Biochemist: The target is a globin from Oesophagostomum dentatum.

Target sequence: MVSAADVRKLTSASMATVPVSSPSDKTKHGNDFYQYFFTHHPEVRKYFKGAENYAADDVAKSERFDKLGNDILLAVHVLTETYENDNVFRGVCRDVINRHVEGGRHLDPALWKQFCSIWVAWLESKGAKISADQKAAWDTLSVTFNEECQKHLAALGQPHL

Starting minibinder: KFDIKDLTPFELMEYTKQVVQEESKTFTEKERKRLIKLAADGDAEGLMEFVEKLEKKYGVDLN

Modelled complex:
Amino acid sequence: MVSAADVRKLTSASMATVPVSSPSDKTKHGNDFYQYFFTHHPEVRKYFKGAENYAADDVAKSERFDKLGNDILLAVHVLTETYENDNVFRGVCRDVINRHVEGGRHLDPALWKQFCSIWVAWLESKGAKISADQKAAWDTLSVTFNEECQKHLAALGQPHL
Amino acid sequence: KFDIKDLTPFELMEYTKQVVQEESKTFTEKERKRLIKLAADGDAEGLMEFVEKLEKKYGVDLN
């Protein structure tokens, strides 16, 4: 059984190559995630009004996805760092759901269950060497993340698993 | 306008996210990571001290 402290440490360490970046940085890790996301999971594009047919090159040139990319990268770093503090972690989960619902982005609820595996696959696509222990830590975080997301969706009267 | 030490742990993280996003072009990667870790630990006093250091270093107002 992996501890919450170990989950925090292992998941945070797995993202050493994709630190939270500024808009002025040449490397736009979060934008790169959306390029990956749209390339490997093109069905999610329907949730991005005006970008339903974007290819990776369209994402790469998009100021909108620079900002969205910075936001998601920060959010995931925050999720990993807060995992050791369950009430804060779950508050962050609920905030992620609130922002999507309030923004009119009503994802297939199964995507919240799948997100961390997609994120880890992206990290590997960037050359990260994700250890078995790190993958197990992401799986543990993913279970808690999905649990709180589905619970909050239900509380908001939204489609949920 | 508010005292960082009065924030709940969730509010401390929300404040930190805003600071990182609004001043992201200013701070180094290590500084952003330190801010996030201090907030995640609930270390309000450590965060306040580090914010003050960054304010002096960069000539900014983060509160």

Structural biologist: Every structure and binding outcome here is a computed prediction rather than a measurement.

Biochemist: Does swapping the binder's Val20 to Met reduce its affinity?

Structural biologist: Yes, predicted affinity falls sharply. Val20, on helix 1, rests against target Leu74, and with methionine no reliable binding arrangement emerges. The longer side chain may fit poorly there.

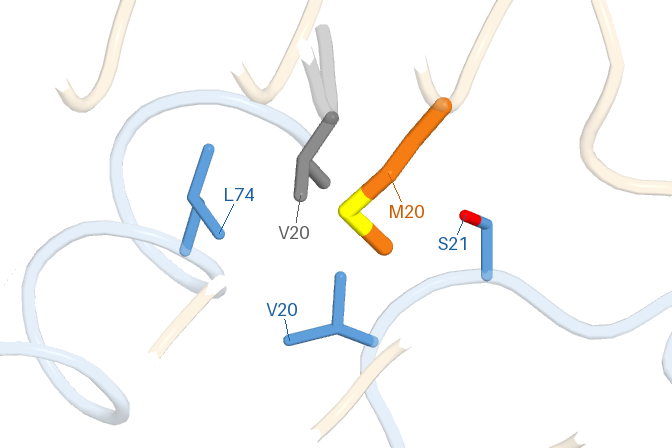
Binder Val20 to Met, with the old side chain gray, the new one orange, and target Val20, Ser21 and Leu74 blue. Each close-up shows one of several predicted models, with close polar atoms joined by dashes; some don't hold up in repeat predictions, and the text doesn't count them.

Biochemist: Does Val20 to Arg loosen the binder's hold?

Structural biologist: Yes, the modelled hold is far weaker. The binder has no convincing placement, perhaps because a long, charged side chain suits target Leu74 less than compact, nonpolar valine does.

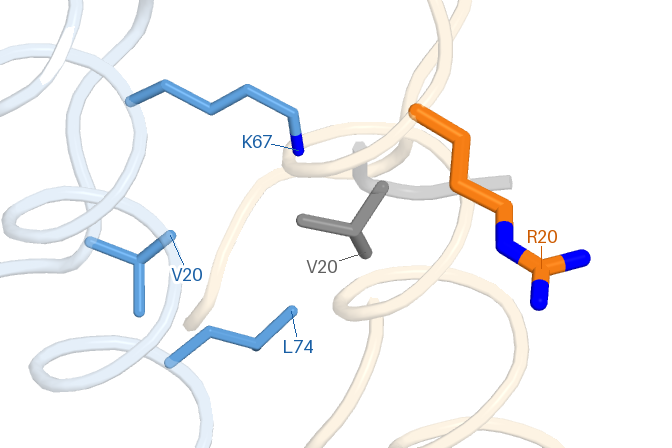
Binder Val20 to Arg, overlaid on the earlier pose, with target Val20, Lys67 and Leu74.

Biochemist: Assess whether Gln18 to Asp damages binding.

Structural biologist: It doesn't; predicted binding improves, and this becomes the running best. Neither residue at this helix 1 position touches the target consistently, and binder Arg32 loses its contact with target Ser21, so the contacts don't explain the gain.

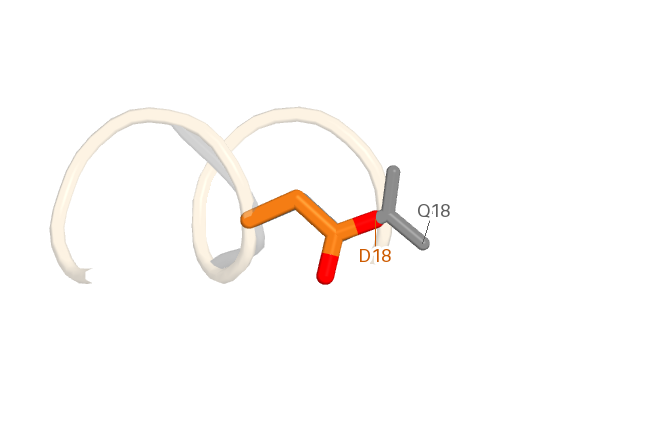
Binder Gln18 to Asp, with no target residue near enough to draw.

Biochemist: Might the Met13 to Arg variant bind more poorly?

Structural biologist: Yes, much poorer binding is expected. Met13 on helix 1 lies against target Val78 and Thr82, whereas arginine leaves the binding geometry uncertain. Burying a charge on that uncharged patch is probably costly.

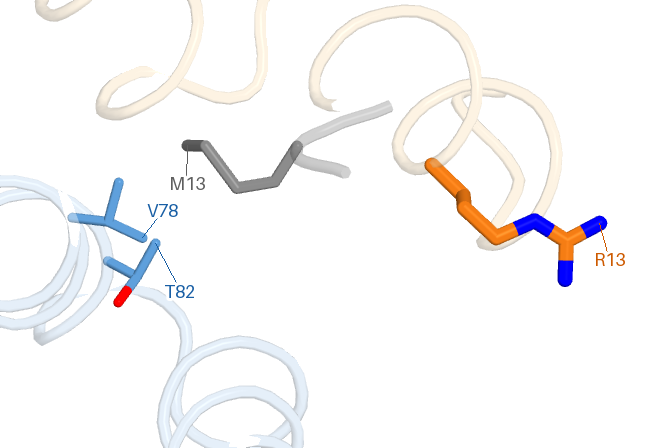
Binder Met13 to Arg, overlaid on the earlier pose, with target Val78 and Thr82.

Biochemist: Does Ala40 to Trp reduce affinity?

Structural biologist: Yes, computed affinity drops greatly. Ala40 on helix 2 sits against target Glu81 and Thr82, and the variant finds no dependable pose. There may be too little room for tryptophan.

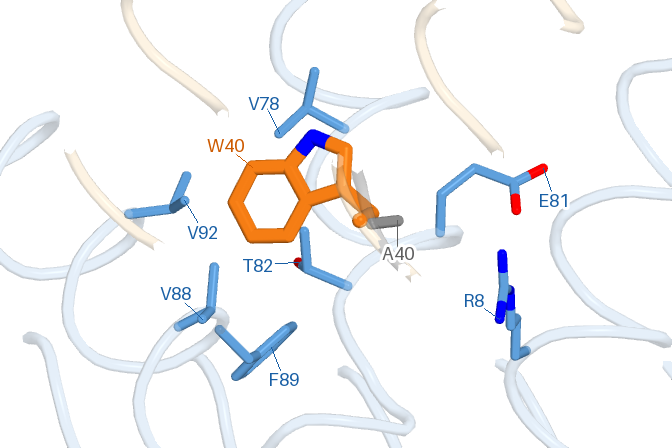
Binder Ala40 to Trp, overlaid on the earlier pose, with target residues including Val78, Glu81 and Thr82.

Biochemist: Does Ser24 to Pro weaken the hold?

Structural biologist: Yes, the predicted hold is much reduced. Ser24 meets Ser22 in a target loop; with proline, the binder cannot be placed reliably. Proline may distort helix 1 as well as removing serine's contact.

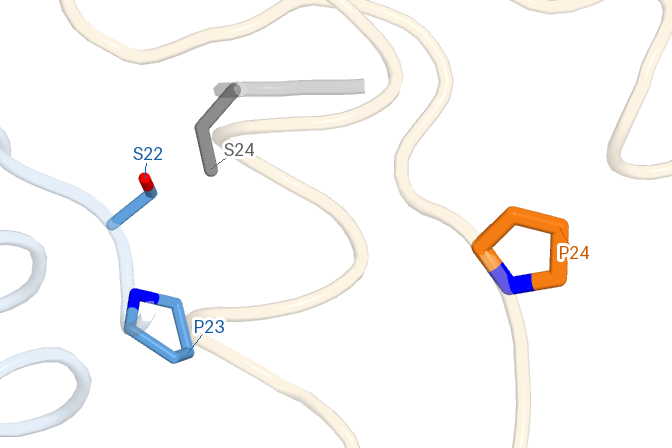
Binder Ser24 to Pro, overlaid on the earlier pose, with target Ser22 and Pro23.

Biochemist: Assess whether Glu14 to Lys harms binding.

Structural biologist: It doesn't; modelled binding improves, and Lys14 joins Asp18 in the running best. On helix 1, Glu14 puts a negative charge near target Asp95, while lysine lies against that aspartate and forms a salt bridge. Turning repulsion into attraction plausibly outweighs having target Arg99 nearby. Binder Met13, Val20 and Arg32 also pick up contacts with target Val88, Leu74 and Ser21, respectively, though binder Gln21 leaves Leu74.

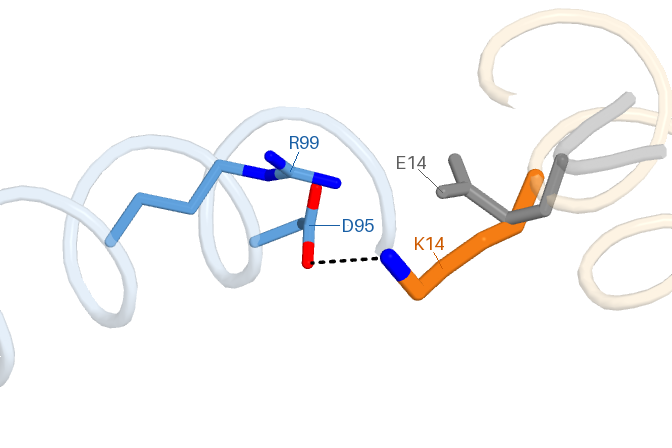
Binder Glu14 to Lys, with target Asp95 and Arg99.

Biochemist: Might the Ser24 to Gly variant bind less well?

Structural biologist: Yes, it should bind far less well. The contact with target Ser22 disappears, the binder shifts, and its Lys14 and Lys17 lose their packing against target Asp95 and Val78. Like proline, glycine favors helices less than serine does, which could contribute.

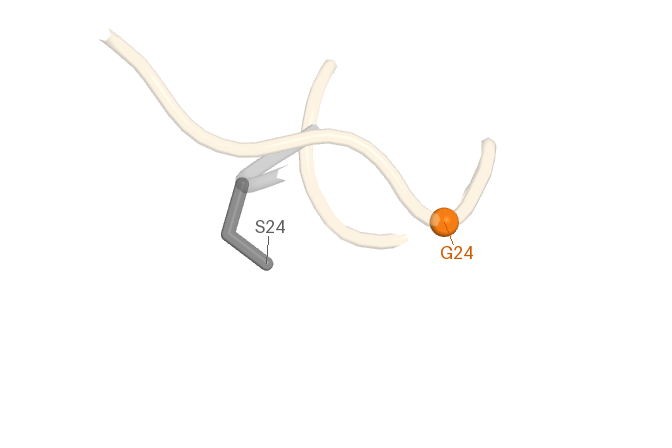
Binder Ser24 to Gly, with the old binder overlaid on the new pose and no target residue near enough to draw.

Biochemist: Does Lys17 to Asp lower affinity?

Structural biologist: Yes, predicted affinity is far lower. Lys17 on helix 1 lies along target Leu74 and Val78, despite the like charge of nearby Arg99. Aspartate yields no trustworthy pose, suggesting that lysine's hydrocarbon stretch matters more than complementing that charge.

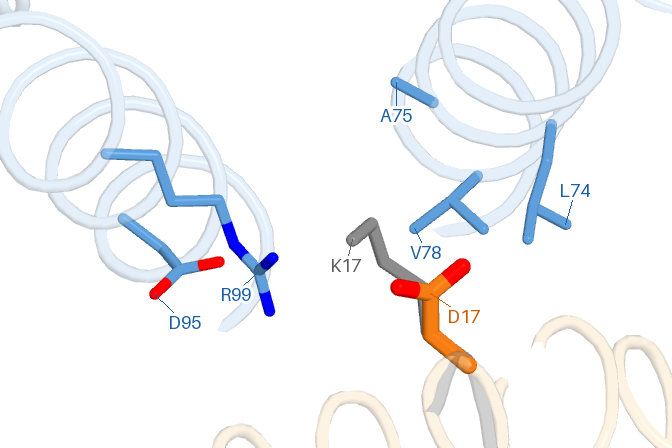
Binder Lys17 to Asp, overlaid on the earlier pose, with target residues including Leu74, Val78 and Arg99.

Biochemist: Does Arg32 to Tyr reduce how well the binder holds on?

Structural biologist: Yes, a far weaker hold is expected. Arg32 on helix 2 nestles against target Val20 and Ser21, hydrogen-bonds to that valine's backbone and forms a salt bridge with target Asp25. Tyrosine gives no clear binding arrangement, probably because it cannot reproduce that combination.

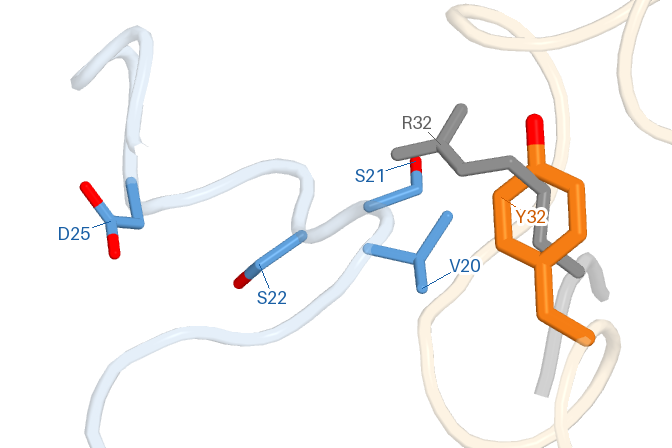
Binder Arg32 to Tyr, with target Val20, Ser21, Ser22 and Asp25.

Biochemist: Assess whether Gln21 to Trp damages binding.

Structural biologist: It does; computed binding suffers badly. Gln21 on helix 1 hydrogen-bonds to target Asp71. Tryptophan touches Asp71 and Leu74 but lacks that bond. Binder Phe10 gains packing against target Asp95 as Lys14 loses it, and binder Arg32 loses its bridge to target Asp25. The added bulk apparently cannot repay the lost polar interactions.

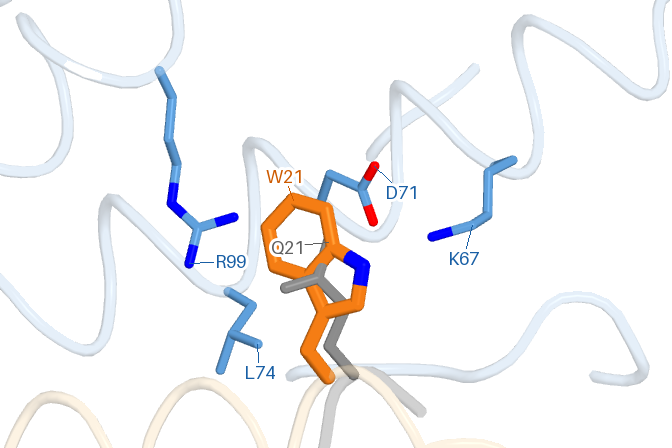
Binder Gln21 to Trp, with target Lys67, Asp71, Leu74 and Arg99.

Biochemist: Might the Lys17 to Phe variant bind more poorly?

Structural biologist: No; it is expected to bind better, and Phe17 enters the running best. The ring keeps lysine's contacts with target Leu74 and Val78 and adds packing against Ala75 and Arg99. Covering more nonpolar surface while removing a positive charge beside Arg99 likely helps, which also fits aspartate's poor showing here.

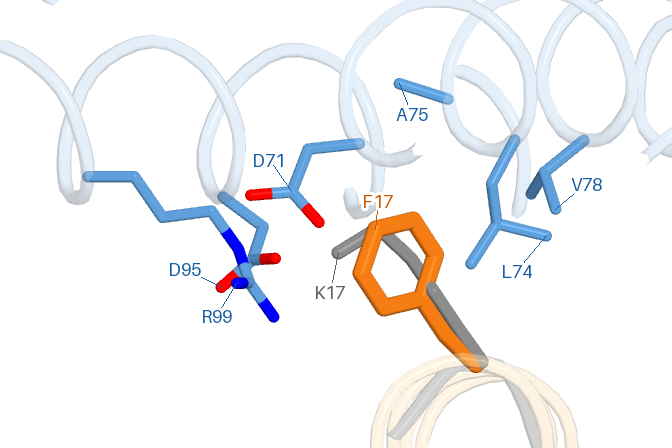
Binder Lys17 to Phe, with target residues including Leu74, Ala75, Val78 and Arg99.

Biochemist: On this running best, does Val20 to Met reduce affinity?

Structural biologist: Yes, it reduces predicted affinity. Methionine still reaches target Leu74, and binder Gln21 gains a hydrogen bond to target Arg99. However, binder Phe17 and Ser24 lose touch with target Val78 and Ser22, binder Arg32 loses its bond to the target backbone, and binder Glu29 approaches the target's like-charged Asp25. The extra length seems to unsettle neighboring contacts.

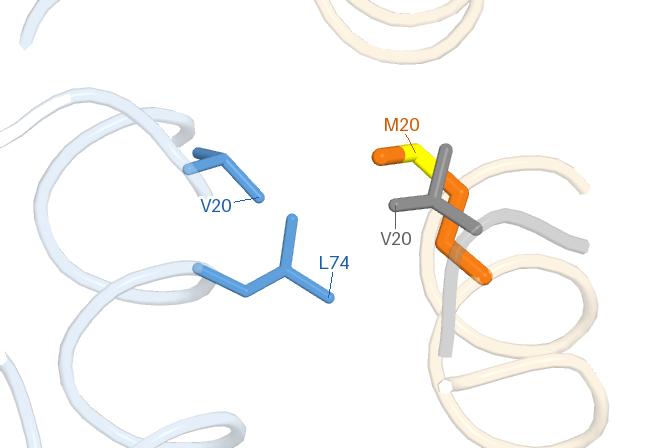
Binder Val20 to Met, with target Val20 and Leu74.

Biochemist: Does Phe10 to Leu loosen the hold?

Structural biologist: Yes, the modelled hold weakens greatly. Phe10 on helix 1 covers target Gly91 and Val92, while leucine meets Val78 and Asp95 instead. The binder's Lys14 and Arg32 salt bridges vanish, as does its Ser24 contact. A flat ring may suit the shallow surface over glycine and keep the binder aligned.

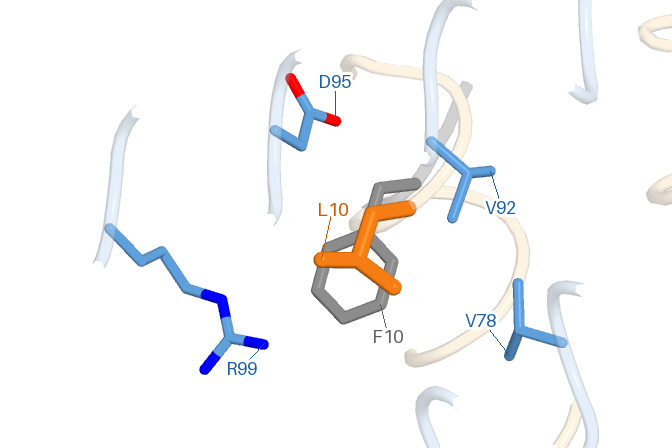
Binder Phe10 to Leu, with the old binder overlaid on the new pose, and target Val78, Val92, Asp95 and Arg99.

Biochemist: Assess whether Arg32 to Leu impairs binding.

Structural biologist: It does; predicted binding suffers severely. Leucine only grazes target Ser21, with neither arginine's hydrogen bond nor its salt bridge. Binder Ser24 and Ile36 also part from target Ser22 and Leu74. Together with the tyrosine variant, this suggests the loop needs a positively charged hydrogen-bond donor.

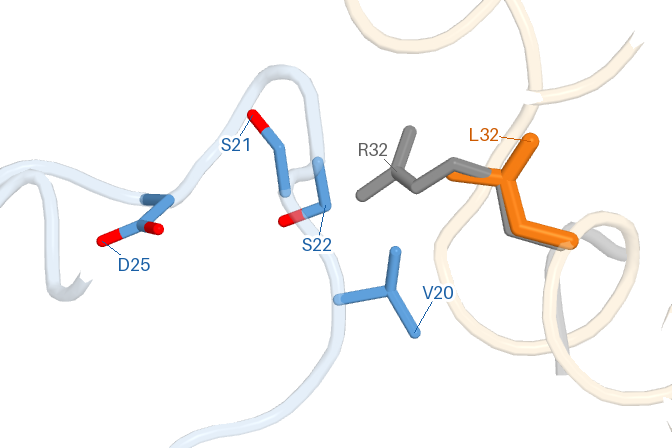
Binder Arg32 to Leu, with target Val20, Ser21, Ser22 and Asp25.

Biochemist: Might the Phe10 to Met variant bind more poorly?

Structural biologist: Yes, far poorer binding is expected. Without the ring over target Gly91 and Val92, no reliable pose emerges. As with leucine, being nonpolar seems insufficient without the aromatic shape.

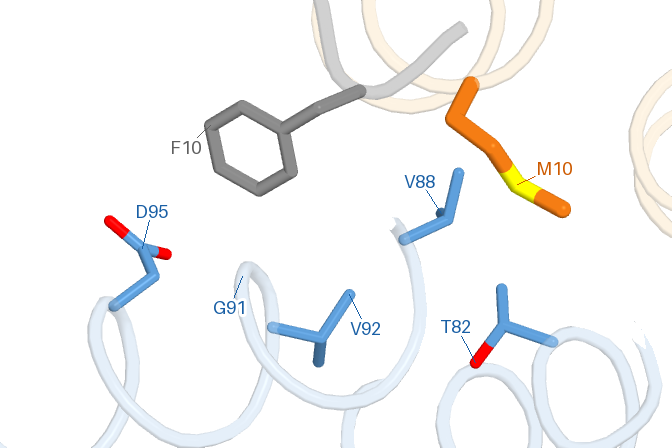
Binder Phe10 to Met, overlaid on the earlier pose, with target residues including Val88, Gly91 and Val92.

Biochemist: Which design is best overall?

Structural biologist: The one combining Gln18 to Asp, Glu14 to Lys and Lys17 to Phe. It is predicted to bind far better than the start, with a confidently modelled interface.

Final sequence: KFDIKDLTPFELMKYTFDVVQEESKTFTEKERKRLIKLAADGDAEGLMEFVEKLEKKYGVDLN

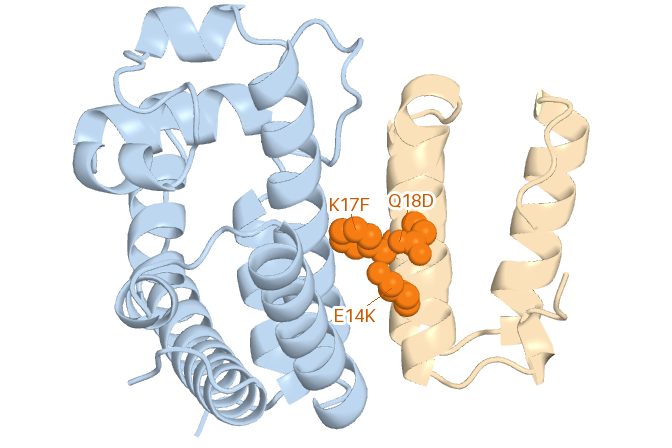
The final complex, with the target pale blue, the binder pale orange, and the changed side chains Lys14, Phe17 and Asp18 as orange spheres.

Biochemist: What does this target want from a binder?

Structural biologist: The predictions favor a nonpolar face on binder helix 1: aromatic Phe10 over target Gly91 and Val92, Met13 against target Val78, Thr82 and Val88, Phe17 across target Leu74, Ala75 and Val78, and compact Val20 beside that same leucine.

Around it, they favor matched polar partners. Binder Lys14 pairs with target Asp95, Gln21 with target Asp71, and Ser24 with target Ser22. In the final model, binder Asp18 forms a salt bridge with target Arg99, although that contact is not steady when the swap first appears. On helix 2, Arg32 grips the target loop through its backbone and Asp25, while small Ala40 fits against target Glu81 and Thr82.

The predictions argue against longer or bulkier side chains at binder positions 20, 21 and 40, arginine at 13, aspartate at 17, proline or glycine at 24, and giving up either the ring at 10 or the arginine at 32.